Side-chain changes in a minibinder against a gammaproteobacterial regulatory protein

The target was a regulatory protein from Gammaproteobacteria, or possibly one domain of it.

Target sequence: MTLSNLLDLVGVPKVASLCGISQRAVYKWRKSNSLPRTEYTDETNYSVVLSEALNGEYSADFIKEIGKPIKN

Starting binder sequence: SMRKRIVLRKLADEFIRFFKQQGQPQAAQATEQMLQILLDPDDDDDDLDEIGEEILKDNGVSPQTAATARRVFQIMKSTAKQL

Co-folded model of the target and the binder:
């Protein structure tokens, strides 16, 4: 399971609506296969929102881990 | 701007109606999504054409319709730049 595949399970317009962000931002997450830096500083809770959108099938902790930016 | 939003909404509605009349609801749905992308606050991100292709793929737009839908996106994008 990748973040990109998880975003596709929810659907880009729905992710944007639920997270309160633009669809352009969601396409950027899909392209980078990662969540924004603010998720890892705990300024945002997108992983919780996405977990709830999928009825808890994937935990917020799991989503946060698969969305972690790849270093180098 | 308010004028940009009104003009683009009207233009998109014409293309959406066209695609629905042609039995291409996937392209109509893609056109609506493309409109929302163009109405986003100003961002100098230069990947709009890539996003447009992703929108066509996500909506399941047939290869036969994709060329027309691509042209529709270019018209909407060009119109947005003029406003």
């Amino acid at each position: 399971m990748t973040l990109s595949n998880l975003l596709d399970l929810v659907g880009v317009p729905k992710v944007a609506s639920l997270c309160g962000i633009s669809q352009r931002a969601v396409y950027k997450w899909r392209k980078s296969n990662s969540l924004p830096r603010t998720e890892y500083t705990d300024e945002t809770n997108y992983s919780v929102v996405l977990s709830e959108a999928l009825n808890g099938e994937y935990s917020a902790d799991f989503i946060k881990e698969i969305g972690k930016p790849i270093k180098n | 701007s308010m004028r940009k939003r009104i003009v683009l909404r009207k233009l998109a509605d014409e293309f959406i109606r066209f695609f629905k009349q042609q039995g291409q609801p996937q392209a109509a749905q893609a056109t609506e999504q493309m409109l929302q992308i163009l109405l986003d606050p100003d961002d100098d991100d230069d990947d709009l054409d890539e996003i447009g292709e992703e929108i066509l793929k996500d909506n399941g737009v047939s290869p036969q319709t994709a060329a027309t839908a691509r042209r529709v996106f270019q018209i909407m994008k060009s119109t947005a730049k003029q406003l």

All structures and binding effects described here were predicted by computation, and none is an experimental result.

The starting binder served as the baseline for the first step, D44N. Binder residue D44 lay in a loop and had no steady contact with the target. Predicted affinity was essentially unchanged, so the baseline stood. N44 only grazed target R24, while binder D40 stopped resting against that arginine. The charge at position 44 appeared to matter little.

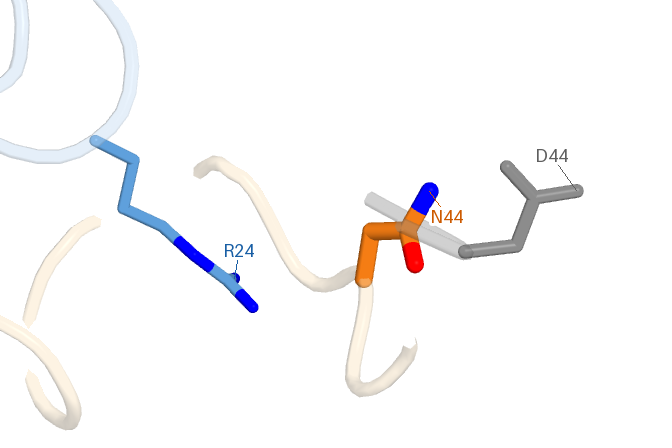
D44N beside target R24, with the old side chain in gray, the new one in orange and target residues in blue. Dashes in these pictures mark polar contacts in a single prediction; the discussion ignores those that don't recur across predictions.

Next, I51V shortened a side chain in the binder's third helix that lay against target Y27. Predicted binding was weaker, and the mutation was dropped. The variant could not be placed reliably on the target, but valine has one carbon fewer than isoleucine and may have covered the ring less well.

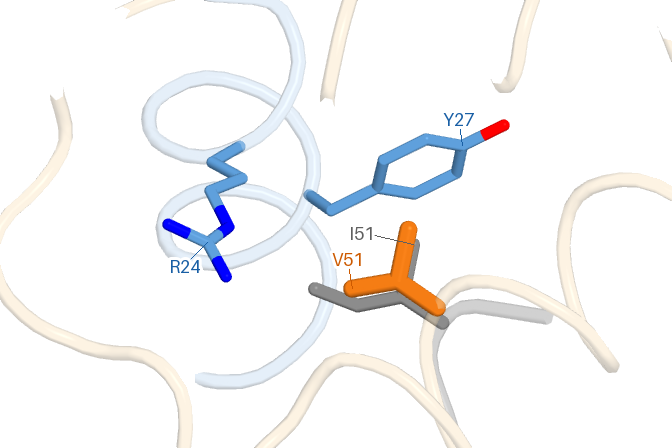
I51V with target R24 and Y27.

Q33M replaced a glutamine in the binder's second helix that hydrogen-bonded to target Q23 and Y27. Predicted affinity fell sharply, and no dependable model of the complex emerged. Methionine is of similar length but lacks the amide, so the lost hydrogen bonds were a likely cause.

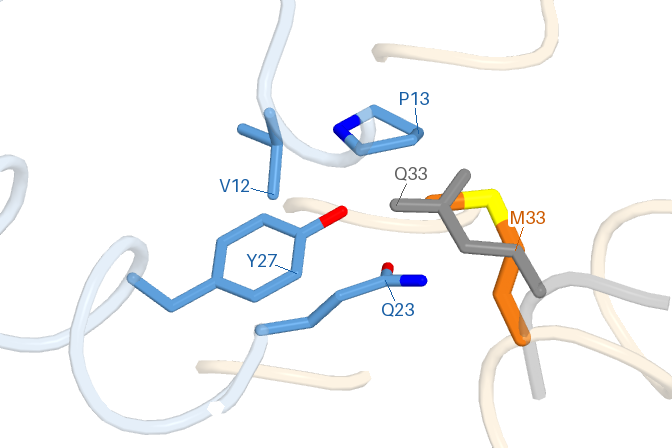
Q33M with target V12, P13, Q23 and Y27.

In the binder's loop, D43 formed a salt bridge with target K28. The mutation D43Y was predicted to diminish binding greatly. How the variant would sit was uncertain, but removing the negative charge and adding a bulky ring could each have contributed.

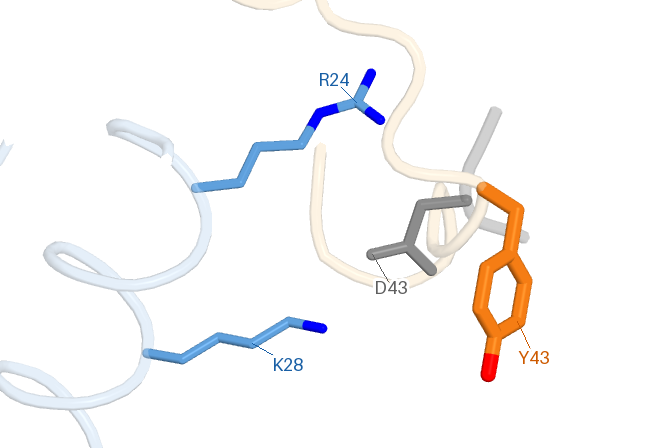
D43Y with target R24 and K28.

The following step, I55L, changed the shape of another third-helix residue that touched target Y27. Predicted binding was much weaker, with no well-defined arrangement of the partners. Leucine has the same atoms as isoleucine but branches farther from the backbone, which suggested that this site was sensitive to where the bulk lay.

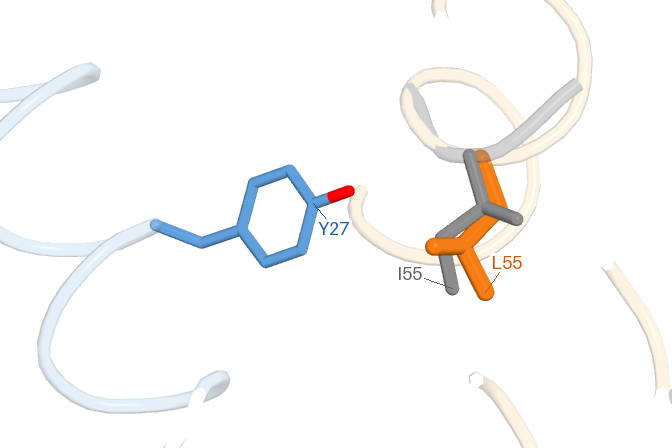
I55L with target Y27.

Binder I37, in the second helix, nestled against target Q23, R24 and Y27. With I37E, predicted affinity fell steeply, and the variant found no convincing position. Although glutamate can pair with arginine, here it probably put a charge, costly to strip of water, where a nonpolar surface was needed.

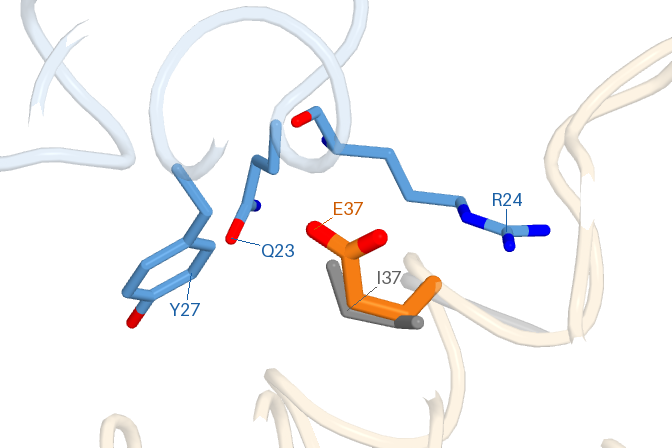
I37E overlaid on the baseline's pose, with target Q23, R24 and Y27.

I51D placed a short acidic side chain where the binder's isoleucine met target Y27. It was predicted to diminish binding severely, and the complex could not be modelled with confidence. Together with the valine result, this suggested that position 51 needed both the reach and the nonpolar character of isoleucine.

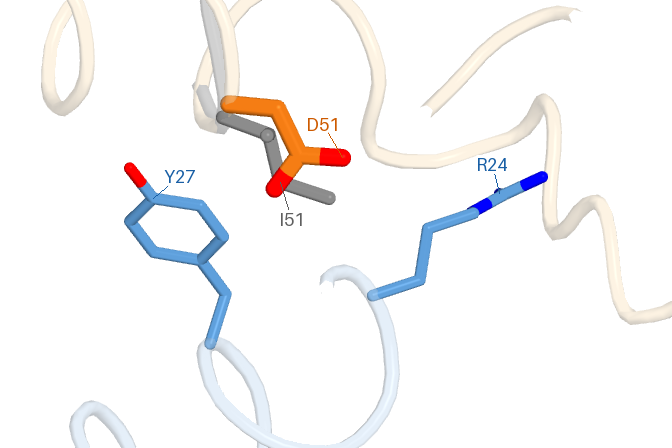
I51D overlaid on the baseline's pose, with target R24 and Y27.

Q36N shortened a second-helix glutamine of the binder that only brushed target Q23. Predicted binding was weaker, and the variant's placement was unclear. So light a contact did not explain the loss, though asparagine's poorer fit to helices may have played a part. The starting design remained the baseline.

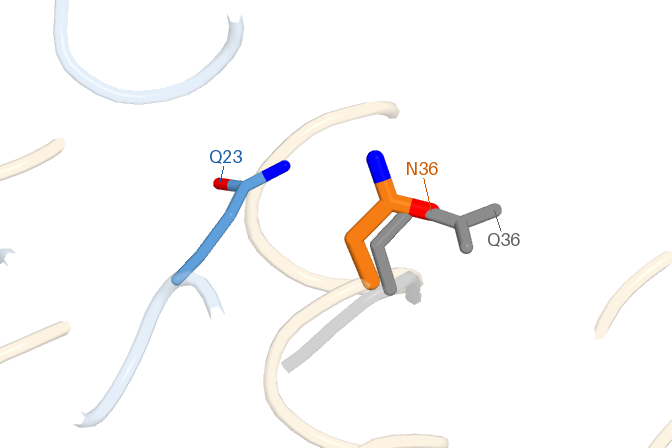
Q36N with target Q23.

D58S altered a third-helix aspartate of the binder that hydrogen-bonded to target Y27 and formed a salt bridge with target R30, while lying near the like charge of target D8. Predicted affinity rose markedly, and this variant became the baseline. S58 hydrogen-bonded to D8 and rested against R30. Elsewhere, binder D46 gained salt bridges to target R24 and K28, and binder I51 reached R24, while the hydrogen bonds from binder Q33 to target Q23 and from binder D40 to target S22 disappeared. Turning a repulsion into a hydrogen bond probably outweighed the lost salt bridge.

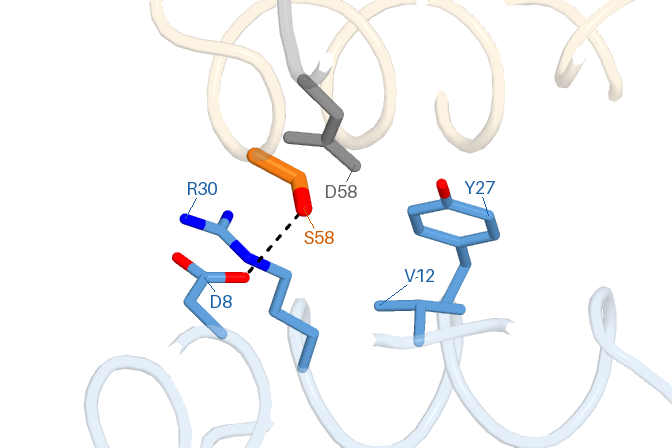
D58S with target D8, V12, Y27 and R30.

On this new baseline, Q26N shortened a second-helix residue of the binder that made no lasting contact with the target. Predicted binding was about the same, and the mutation was not kept. N26 also stayed clear of the target, which probably explained the tolerance.

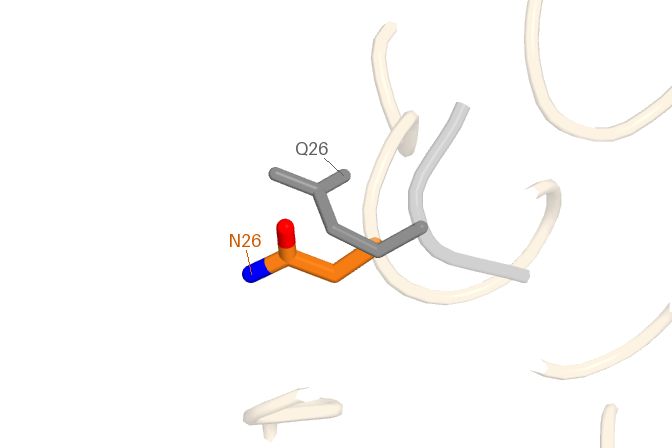
Q26N, with no target residue near enough to be drawn.

L38I exchanged isomers at a second-helix position of the binder that just skimmed target R24. Predicted affinity held level, leaving the baseline in place. I38 made the same marginal contact, so branching seemed unimportant at this edge of the interface.

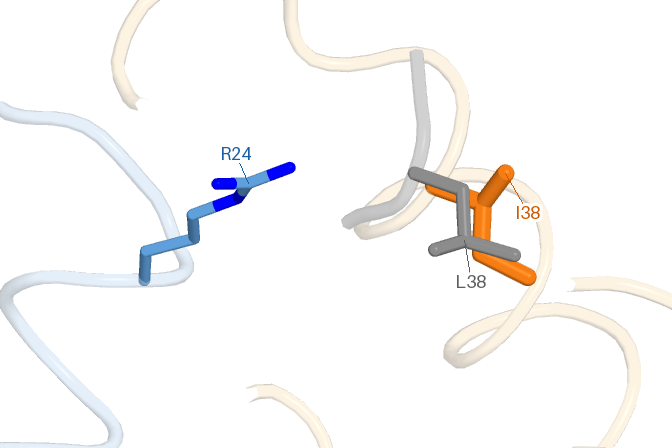
L38I with target R24.

The next step, I55V, removed one carbon from the binder isoleucine lying against target Y27. Predicted binding was stronger, and the mutation joined D58S in the baseline. V55 still touched Y27, binder S58 now lay against it too, and binder N59 hydrogen-bonded to it. Binder I37 lost a backbone hydrogen bond to target R24, and binder I51 lost its contact there. Unlike leucine, valine keeps the branch next to the backbone, and its smaller size may have let the helix settle closer around the tyrosine.

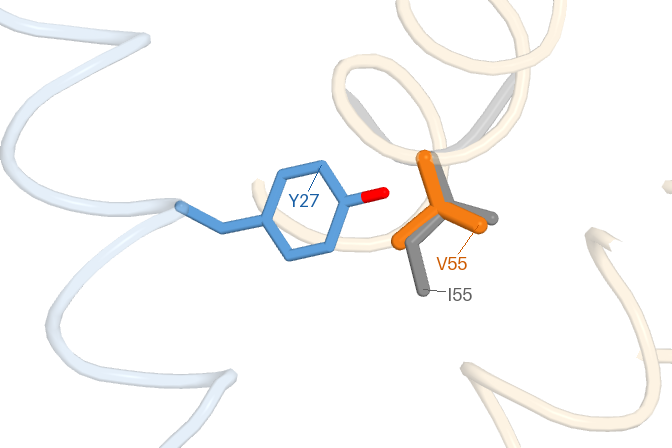
I55V with target Y27.

Q33M was then tried on this baseline, where binder Q33 touched target P13 and hydrogen-bonded to target Y27. Predicted affinity fell, though less than before, and glutamine was retained. M33 kept the P13 contact but lost the hydrogen bond. Binder S58 and N59 also let go of Y27, and binder E50 lost a salt bridge to target K31. A new hydrogen bond from binder Q36 to target Q23 and restored contacts from binder I37 and I51 to target R24 apparently did not compensate. Both tests pointed to the value of the amide.

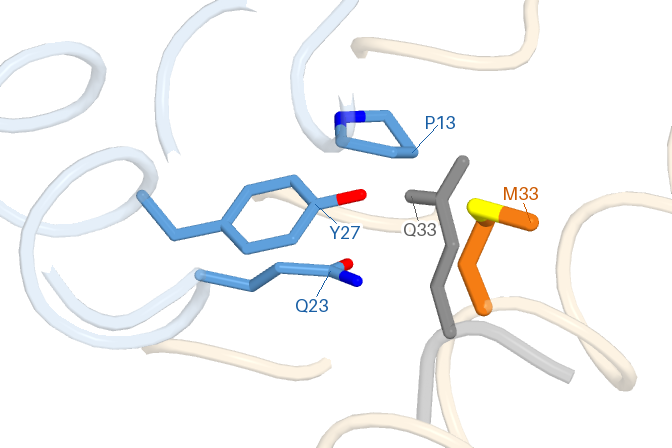
Q33M with target P13, Q23 and Y27.

V55W put the largest aromatic side chain in place of the binder valine touching target Y27. This was predicted to diminish binding drastically, and no trustworthy complex was obtained. Tryptophan probably did not fit, in keeping with a tight site that favored valine over isoleucine, and isoleucine over leucine.

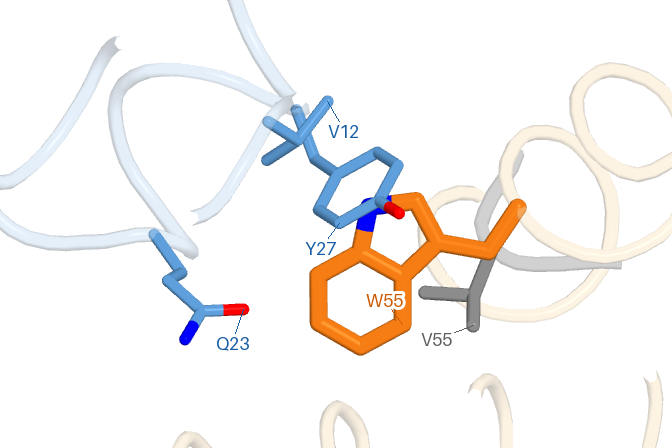
V55W overlaid on the baseline's pose, with target V12, Q23 and Y27.

Binder E54, in the third helix, lay along target Y27 and K31 and formed a salt bridge with target R30. After the mutation E54W, predicted binding was far weaker, and the binder's position was unresolved. The change removed a charge partner for R30 and may also have crowded the interface.

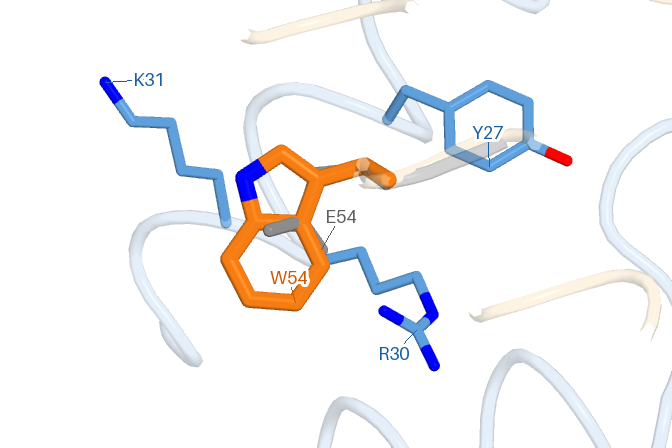
E54W overlaid on the baseline's pose, with target Y27, R30 and K31.

D44E lengthened a binder loop residue that by now made a backbone hydrogen bond with target R24. Predicted affinity hardly moved, and the baseline was kept. E44 had no steady target contact, binder I37 regained its backbone hydrogen bond to R24, and binder I51 slipped off target Y27. As with asparagine, a similar side chain at position 44 seemed to make little net difference.

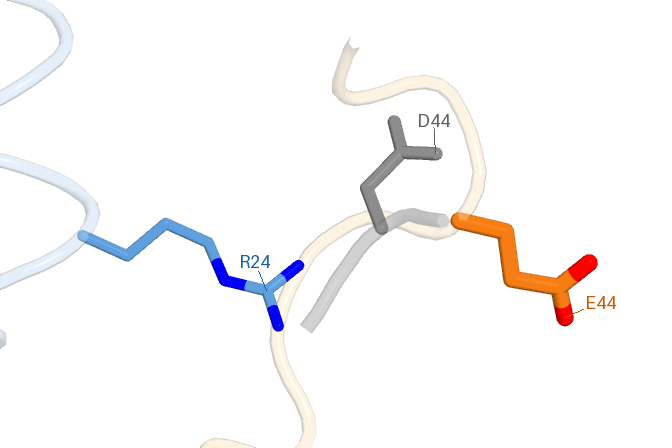
D44E with target R24.

I37E was revisited on the current baseline, where the binder's isoleucine rested on target R24 and Y27. Once again predicted affinity fell heavily, and the variant could not be positioned reliably. The same result in two backgrounds supported the inference that this site needed a nonpolar side chain.

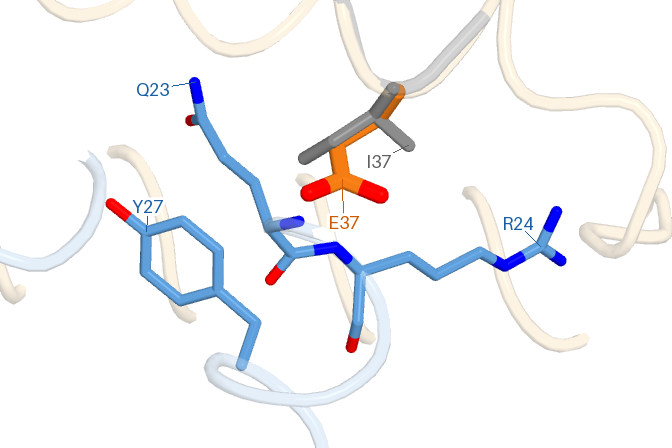
I37E overlaid on the baseline's pose, with target Q23, R24 and Y27.

D40E lengthened a binder loop aspartate that made only glancing contact with target S22 and R24. It was predicted to boost binding and was adopted. E40 lay against target S22, Q23 and R24, hydrogen-bonded to the backbone of Q23 and R24, and formed both a salt bridge and a hydrogen bond from its own backbone with R24. That arginine also gained a salt bridge from binder D42 and contacts from binder I37 and I51, although it lost one from binder D43, and binder E50 left target K31. The extra methylene probably let the carboxylate reach backbone NH groups exposed at the start of the target helix.

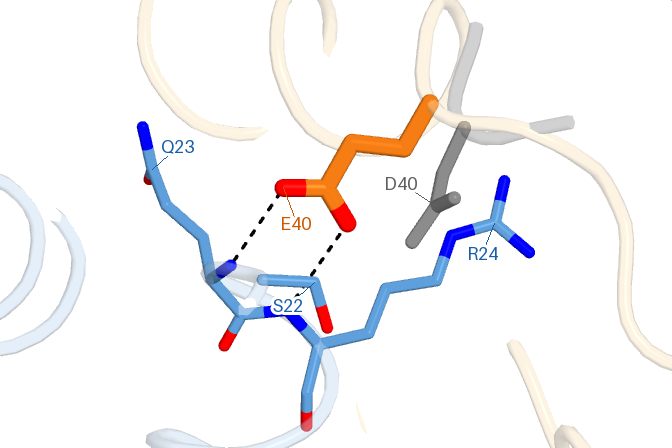
D40E with target S22, Q23 and R24.

The best design overall carried D40E, I55V and D58S. Its predicted binding was far stronger than that of the starting binder, and its interface was modelled with confidence.

Final binder sequence: SMRKRIVLRKLADEFIRFFKQQGQPQAAQATEQMLQILLEPDDDDDDLDEIGEEVLKSNGVSPQTAATARRVFQIMKSTAKQL

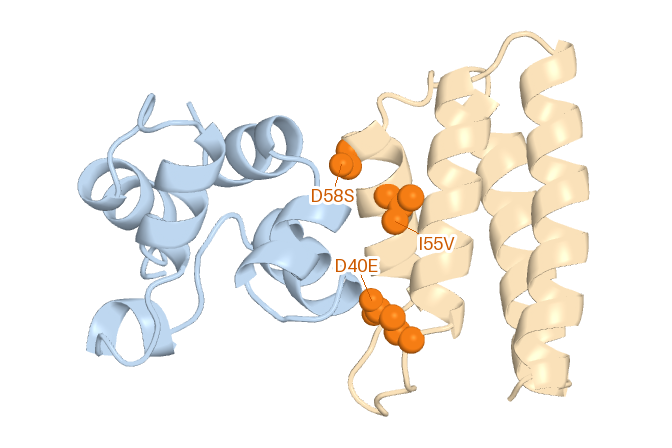
The whole final complex, with the target in pale blue, the binder in pale orange and the side chains that differ from the start as orange spheres.

The predictions favored a binder that surrounded target Y27 with closely fitted nonpolar side chains: isoleucine at binder positions 37 and 51, and the smaller valine at 55. Binder Q33 added a hydrogen bond to that tyrosine and touched target P13. Around this core they favored acidic partners for the target's basic residues, with binder E40, D42 and D46 meeting R24, D46 also meeting K28, and E54 meeting R30. Position 40 did better with the reach of glutamate, whereas position 58, close to target D8, did better with small, neutral serine.

The changes that the predictions advised against were acids at binder positions 37, 51 or 58, valine at 51, leucine or tryptophan at 55, methionine at 33, asparagine at 36, and aromatic replacements for the acids at 43 and 54. Positions 26, 38 and 44 tolerated conservative mutations but offered no predicted gain.